The target was an ACT domain-containing protein from a Rhodospirillaceae bacterium.

Target sequence, whose residues carry no prefix: MSADFHRPQPSSGHNKPTTYDFVVYAEATPDVMPRVLDQFAKRSLVSTRWYSASVDGFAPQLQIDVRVSGVDEHQACHIARCLERLVHVQEVATARG

Starting antibody Fv, numbered sequentially along the heavy (H:) and light (L:) chains: VH: QVQLQQSGADLVRPGASVKLSCTASGFDITYKLMHWVKQRPEQGLEWIGRINARNGETKYAPKFQDKATLTADTSSNTAYLQLSSLTSEDTAVYYCGRLFSEGSWGQGTTLTVSS VL: DIVMTQSQKLMSTSVGDRVSITCKASQIVSNYVAWYQQKPGQSPKPLIYLASRRLTGVPDRFTGSGSGTDFTLTINNVQSDDLADYFCLQFYKDPLTFGAGTKLELK

Co-folded model of the target and the binder:
């Protein structure tokens, strides 16, 4: 299915479905990236972009960057909390795309 | 709700040691990097270091290498900062936390080192 | 150590103004910069990560920009609730280092 979908009309708050970026910093283990992506797949969310890389910053980490559309702020915060509970996940940052 | 609760304010003498605590509720610190930051009055924030609570690995800023000791107790969901050989330069507010996640920083602990 | 310099220690402004707070790194830090807000008597609160990504719950009037060594936090349409200290942080390389902070006050 193509990524063409009609953007929902804006509401007075951030409860209208829109696009969110999730950045997950995790220990670089073989199983963490599949577990992160499963959080979206099990909610029937198709990411419009994903990217991962080893980062050389303040610790050896995997940075997993996932963009999804069709979620509102409440759903995005809930997904972020679920990501936070995953084994080897150290930090989760969520931003409106 | 996610929260970090830090130990209460403390007044100590120069030369003593102190152990500050930071207890998490609403999340498990086991898989987290827990950071500690010092803030002196009218000064900026200084990163002390971090601990991986799962395996105890630590990283310290060089200026705190011989001053600070970070530990974690996953059974009590608590991170600790021990400061040794206290001087007036250690008078500060100390924060524990995570950089970006919900409930990022605790409320801070005010430490006063005074004769 | 990477030094993060906020050249403006104090900025006076009025409600409705646009304010830009700058932060310069002593070496390249790519986009691994965050901005924190600290209101009086409170702990720091993250606003922006990866130089430009606004954390959920942060008002749209806060924007971050820059890459490499020069970074800017812009507050559009300043509100009285925005009175605070603002700190940049680099998390590119250990040790993590903060700018000295910029205090925003109303005229």
């Amino acid at each position: 299915m193509s990524a063409d979908f009609h953007r929902p009309q804006p509401s007075s708050g951030h409860n209208k479905p829109t696009t969110y970026d999730f950045v997950v910093y995790a220990e670089a283990t073989p199983d963490v990236m599949p577990r992160v992506l499963d959080q979206f797949a099990k909610r029937s969310l198709v990411s419009t972009r994903w990217y991962s890389a080893s980062v050389d910053g303040f610790a050896p980490q995997l940075q997993i960057d996932v963009r999804v559309s069709g979620v509102d702020e409440h759903q995005a915060c809930h997904i972020a909390r679920c990501l936070e509970r995953l084994v080897h996940v150290q930090e989760v940052a969520t931003a409106r795309g | 709700q996610v929260q970090l609760q830090q130990s209460g304010a403390d007044l100590v003498r120069p030369g003593a040691s102190v152990k500050l605590s930071c207890t998490a509720s609403g999340f498990d610190i086991t898989y987290k990097l827990m950071h500690w930051v010092k803030q002196r009055p009218e000064q900026g924030l200084e990163w002390i270091g971090r601990i991986n609570a799962r395996n105890g690995e630590t990283k310290y800023a060089p200026k705190f290498q011989d001053k600070a000791t970070l530990t974690a107790d996953t059974s009590s969901n608590t991170a600790y900062l021990q400061l040794s050989s206290l001087t007036s330069e250690d008078t500060a507010v100390y924060y524990c936390g995570r950089l970006f996640s919900e409930g990022s920083w605790g409320q801070g602990t005010t430490l006063t080192v005074s004769s | 150590d990477i030094v993060m310099t906020q050249s403006q220690k104090l900025m006076s402004t009025s409600v409705g103004d646009r304010v830009s707070i700058t932060c310069k790194a002593s070496q390249i830090v790519s986009n691994y910069v965050a901005w924190y807000q600290q209101k009086p008597g409170q702990s720091p609160k993250p606003l922006i990560y990866l130089a430009s990504r606004r954390l959920t719950g942060v008002p749209d009037r806060f924007t971050g920009s820059g890459s490499g060594t020069d970074f800017t936090l812009t507050i559009n349409n300043v509100q009285s609730d925005d009175l605070a200290d603002y700190f940049c942080l680099q998390f590119y390389k250990d040790p993590l280092t903060f700018g000295a902070g910029t205090k925003l006050e109303l005229k």

All structures were predicted, and the effect of each change was inferred from the modelled interface rather than measured.

The first trial changed Y to R at position L:49, in the framework, and predicted affinity fell sharply. The tyrosine had rested against V23, A93 and A95, a nonpolar patch on the target's strands. With arginine, the complex could not be modelled reliably, perhaps because a flexible, charged side chain covered that patch poorly.

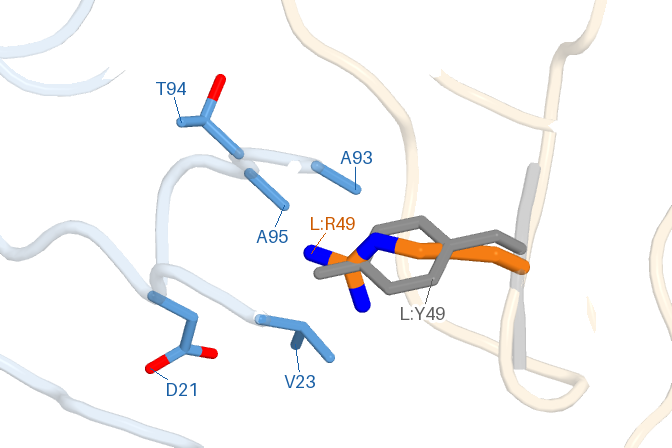
Y to R at L:49 beside V23, A93 and A95, with the old side chain gray, the new one orange and target residues blue. In every panel, a dashed line is a polar contact in that particular model; the discussion ignores those that don't recur across predictions.

The second trial changed D to T at position L:94, in CDR-L3, and was predicted to improve binding. Both residues touched the target's loop residue F58, so the gain may have come from removing a charge beside an aromatic ring. Elsewhere, H:F100 gained contact with E91, while H:R50 stopped packing against F58 and H:S101 lost a hydrogen bond to E91. This design became the parent.

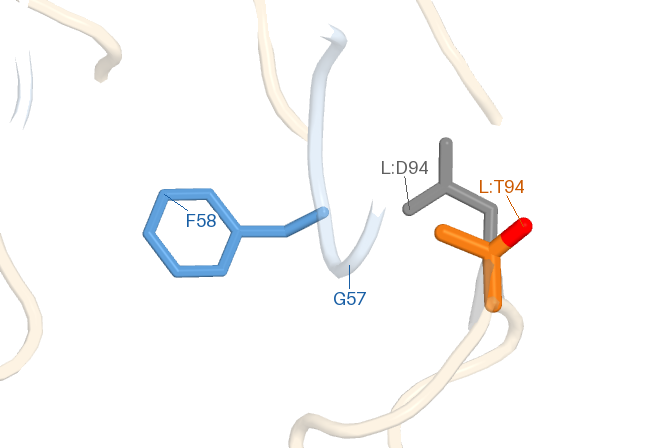
D to T at L:94, with G57 and F58.

In the third trial, L to G at position H:99, in CDR-H3, underperformed badly in silico. The leucine had touched F58 and made a backbone hydrogen bond to E91. No dependable binding arrangement emerged for the variant. Glycine removes the side chain and frees the backbone, which this parent's loop apparently could not accommodate.

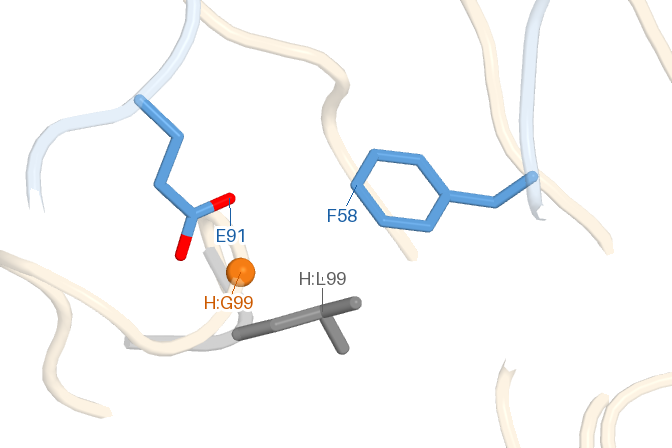
L to G at H:99, overlaid on the parent's pose, with F58 and E91.

The fourth trial combined R to S at position H:98 with L to Y at position L:55 and was far inferior by the score. H:R98 had formed a salt bridge with the helical residue E84, and L:L55 had lain against A93. The variant's placement was uncertain, so lost charge pairing and possible crowding by tyrosine could not be told apart.

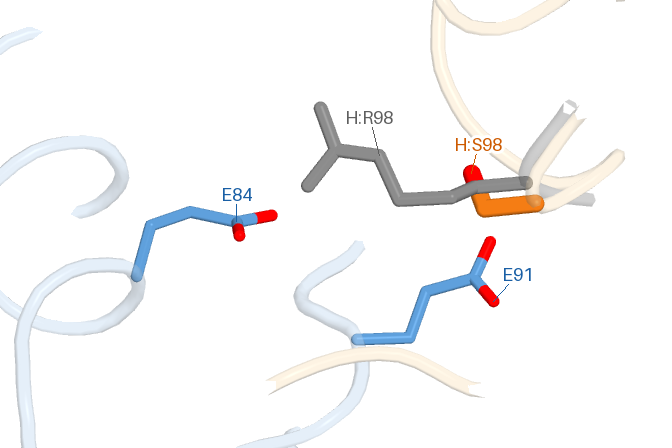
R to S at H:98, overlaid on the parent's pose, with E84 and E91.

The fifth trial made two changes, K to N at position H:32 and R to N at position H:54, which were predicted to impair binding severely. The lysine had paired with E84, hydrogen-bonded to the backbone of E84 and V89, and touched Q90. The arginine had paired with E27. The shorter, neutral asparagines only grazed these partners, suggesting that reach and charge mattered at one or both sites.

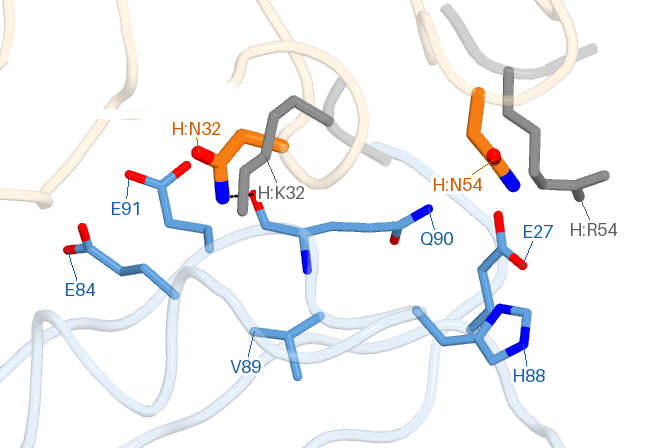
K to N at H:32 and R to N at H:54, with E27, E84, V89 and Q90.

Predicted affinity dropped steeply in the sixth trial, with H to I at position H:35 and L to Y at position H:99. Isoleucine lost the histidine's contact with F58. Tyrosine kept the leucine's interactions and added packing against E91, but neighbouring H:F100 moved from Y25 and E91 to F58. Either change could have been responsible.

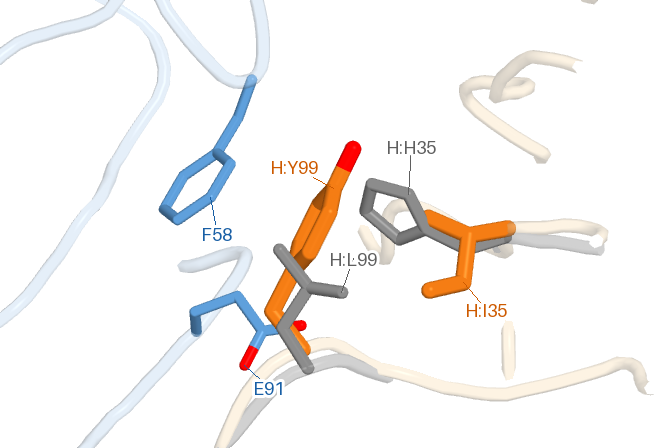
H to I at H:35 and L to Y at H:99, with F58 and E91.

The seventh trial paired S to K at position H:101 with T to D at position L:56 and greatly underperformed the parent in silico. The serine had hydrogen-bonded to E84, E91 and V92, while the threonine had touched E73 and hydrogen-bonded to the target's T94. The variant could not be placed with confidence. Lysine may have been too large, and aspartate may have been repelled by E73.

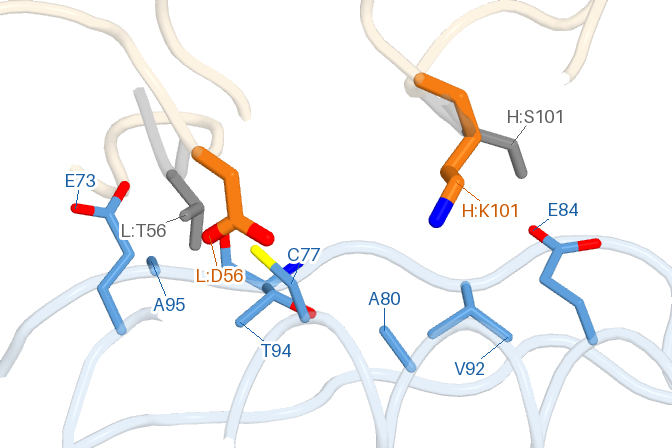
S to K at H:101 and T to D at L:56, overlaid on the parent's pose, with E73, E84, V92 and T94.

In the eighth trial, R to Q at position L:54, in CDR-L2, left predicted affinity essentially unchanged. The arginine had sat near the like charge of R96, whereas glutamine touched R96 and hydrogen-bonded to it, including backbone to backbone. L:Y49 also took over contact with Y25 from H:F100. These attractive-looking contacts brought no net gain, and the parent was kept.

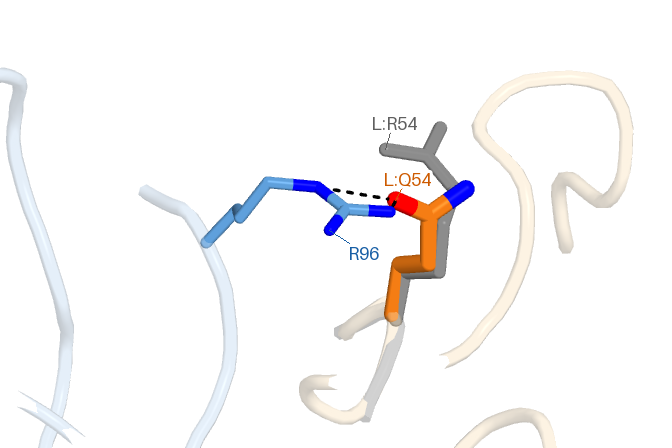
R to Q at L:54, with R96.

The ninth trial joined R to Q at position L:54 with T to V at position L:56, and predicted affinity rose. Glutamine again hydrogen-bonded to R96. Valine, which has a methyl in place of threonine's hydroxyl, gave up one hydrogen bond to T94 but kept the backbone pairing and extended its packing from E73 and T94 to Y20 and A95. Since glutamine alone had made little difference, this nonpolar contact probably helped, alone or in combination. Both changes were carried forward.

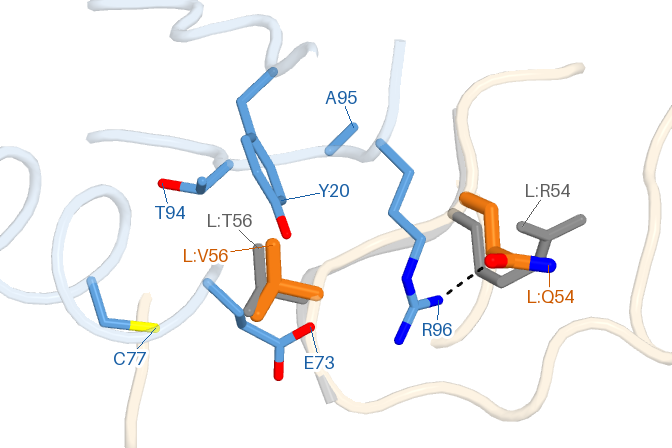
R to Q at L:54 and T to V at L:56, with Y20, E73, T94, A95 and R96.

The tenth trial, Y to I at position H:31 with V to G at position L:56, was much inferior by the score. The tyrosine, in CDR-H1, had covered V87 and H88, and the valine had nestled among Y20, E73, T94 and A95. No reliable complex was obtained, plausibly because packing surface had been removed at two sites at once.

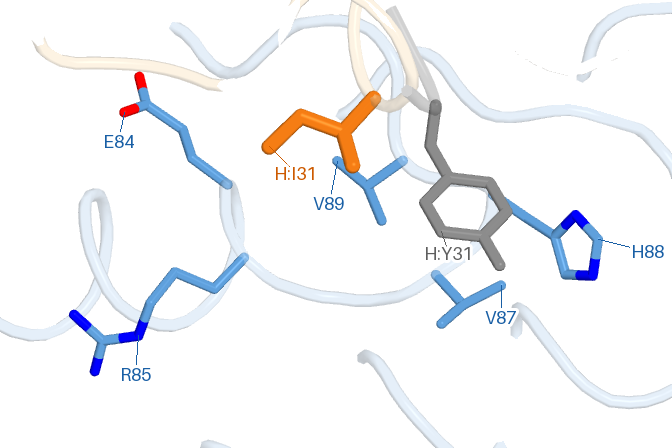
Y to I at H:31, with V87, H88 and V89.

In the eleventh trial, K to S at position H:32 was predicted to impair binding. Serine lost the salt bridge to E84 and the hydrogen bonds to the backbone of E84 and V89, and only brushed Q90. Like asparagine before it, it seemed too short to replace lysine.

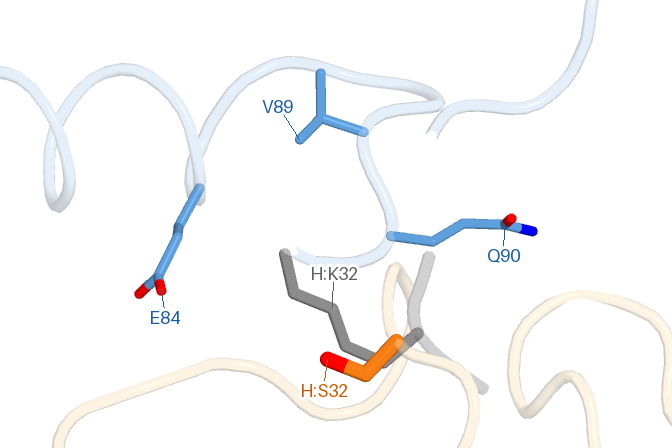
K to S at H:32, with E84, V89 and Q90.

Predicted affinity also fell in the twelfth trial, with L to A at position H:33. Leucine had spanned F58 and Q90, but alanine reached only F58, and L:F91 lost its contact with that ring too. The larger side chain probably filled space between the two target residues.

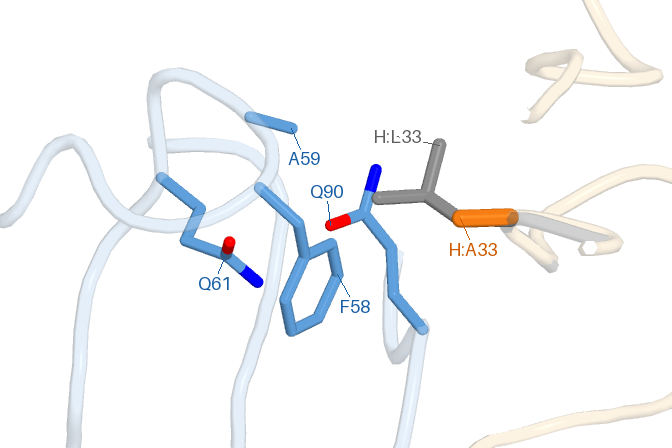
L to A at H:33, with F58 and Q90.

The thirteenth trial combined K to S at position H:32 with V to T at position L:56 and underperformed by a wide margin in silico. Serine again lost the lysine's polar interactions. Threonine kept contact with Y20 and T94 but not with E73 or A95, and L:L55 came away from A93. The loss exceeded that from serine alone, supporting a preference for valine at L:56.

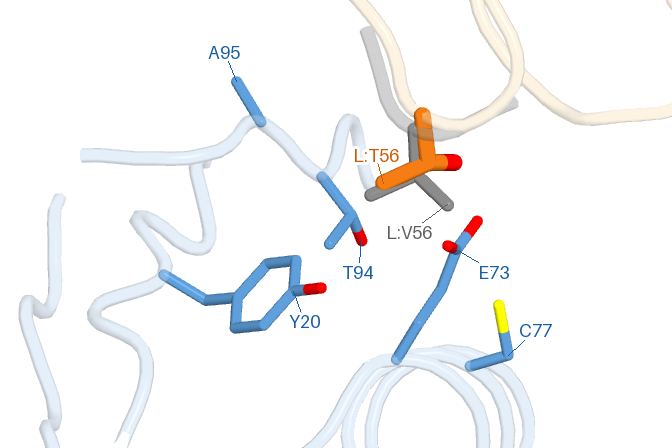
V to T at L:56, with Y20, E73, T94 and A95.

The fourteenth trial, S to G at position H:101 with V to T at position L:56, was inferior by the score. Glycine made only faint contact with E91 and V92, losing the serine's hydrogen bonds to them and to E84. Threonine again missed E73 and A95, so both changes may have contributed.

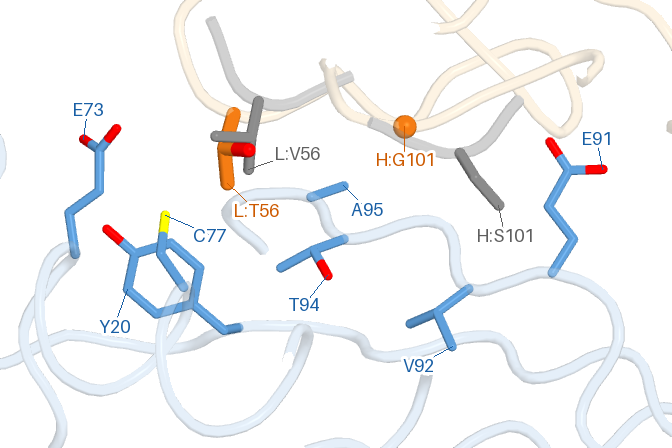
S to G at H:101 and V to T at L:56, with E73, E91, V92 and A95.

In the fifteenth trial, Y to Q at position H:31 caused a large fall in predicted affinity. Glutamine merely skimmed E27, H88, V89 and Q90, and the salt bridge between H:E102 and R81 disappeared. This single change suggested that V87 and H88 were better served by a broad ring than by a flexible amide.

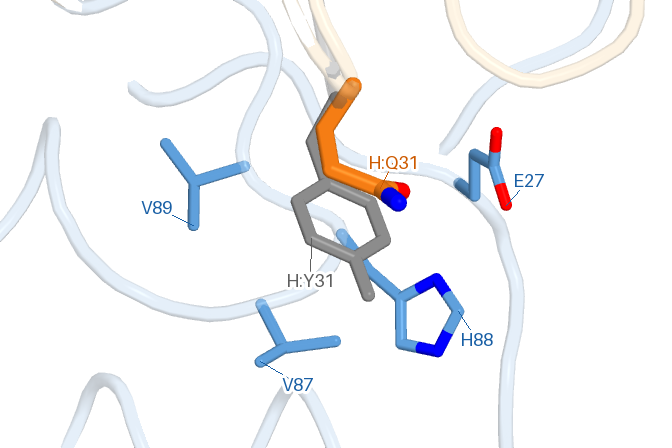
Y to Q at H:31, with E27, V87, H88 and V89.

The sixteenth trial combined Y to R at position L:49 with L to A at position L:96 and was predicted to impair binding greatly. Arginine kept contact with A93 but lost V23 and A95. Alanine still touched F58, although contacts around that ring were rearranged. The first trial's result suggested that arginine could account for the loss, leaving alanine's effect unknown.

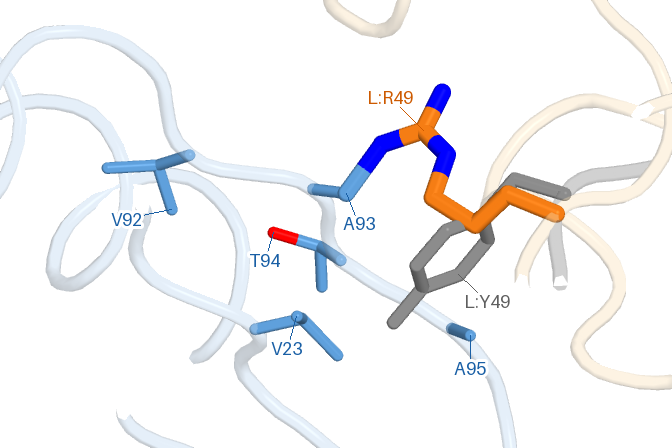
Y to R at L:49, with V23, A93 and A95.

The seventeenth trial, L to G at position H:99 with E to N at position H:102, outperformed the parent in silico. Both new residues made only marginal target contacts, and the salt bridges from H:E102 to R81 and H:K32 to E84 were lost, as was the hydrogen bond from H:S101 to E84. However, H:F100 gained contact with F58, H:S101 reached A93, and L:Y32 hydrogen-bonded to Q63. CDR-H3 may have settled differently, perhaps helped by losing an acid near E84. Glycine alone had fared poorly in an earlier parent, so its effect evidently depended on context. Both changes were retained.

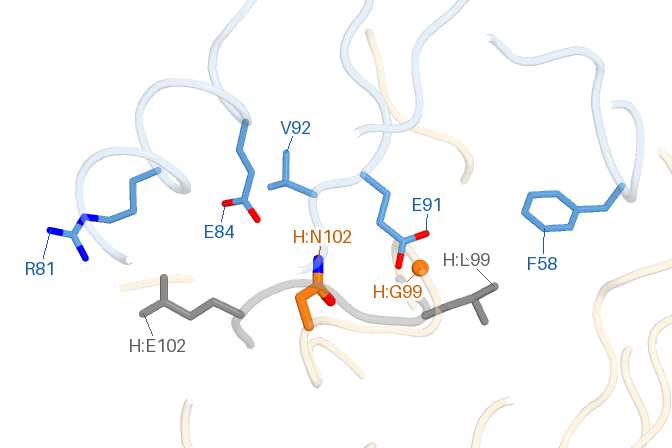
L to G at H:99 and E to N at H:102, with F58, R81, E84 and E91.

The eighteenth trial made Y to W at position L:49 and Q to R at position L:54, and was superior by the score. In this parent the tyrosine had touched Y25 and A93. Tryptophan kept both, reached F58 and added a hydrogen bond to Y25. The restored arginine preserved the backbone pairing with R96, while a few other contacts, including that of L:T94 with F58, were lost. The larger ring was the likelier source of the gain, although it was not tested alone. Both changes were kept.

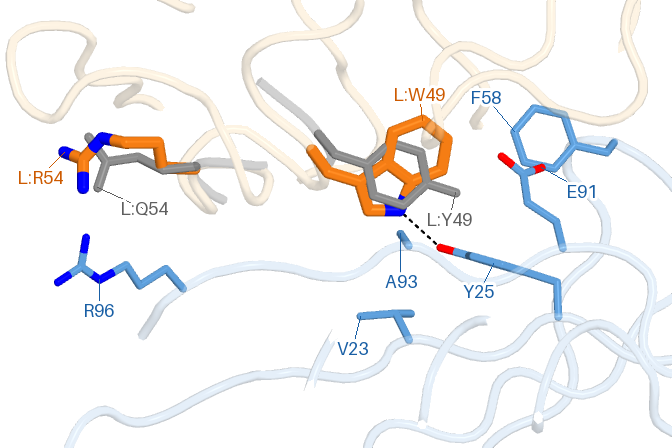
Y to W at L:49 and Q to R at L:54, with Y25, F58, A93 and R96.

This design was the best overall, with a confidently modelled interface and predicted binding far better than at the start. It differed from the starting Fv at H:G99, H:N102, L:W49, L:V56 and L:T94.

Final sequence: VH: QVQLQQSGADLVRPGASVKLSCTASGFDITYKLMHWVKQRPEQGLEWIGRINARNGETKYAPKFQDKATLTADTSSNTAYLQLSSLTSEDTAVYYCGRGFSNGSWGQGTTLTVSS VL: DIVMTQSQKLMSTSVGDRVSITCKASQIVSNYVAWYQQKPGQSPKPLIWLASRRLVGVPDRFTGSGSGTDFTLTINNVQSDDLADYFCLQFYKTPLTFGAGTKLELK

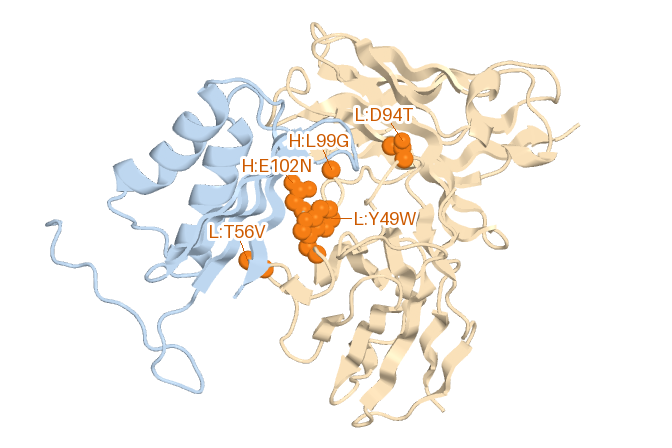
The final complex, with the target pale blue, the binder pale orange and side chains that differ from the start as orange spheres.

Overall, the predictions favored nonpolar cover for the target's strands and the F58 loop: an aromatic at L:49 against Y25 and A93, valine at L:56 between Y20 and A95, leucine at H:33 across F58 and Q90, and tyrosine at H:31 over V87 and H88. F58 remained surrounded by both chains, and neutral threonine was preferred to aspartate at L:94.

The favored polar contacts came from a long lysine at H:32 reaching the backbone of E84 and V89, and from hydrogen bonds of H:F100 and H:S101 to the strand at E91 and V92. Arginines at H:54, H:98 and L:53 paired with the target's acidic residues, though their individual worth was not isolated. Glycine at H:99 was favored only in a later design that also carried asparagine at H:102. The predictions argued against arginine at L:49, against shrinking H:31, H:32 or H:33, and against assuming that an extra hydrogen bond or salt bridge would by itself strengthen binding.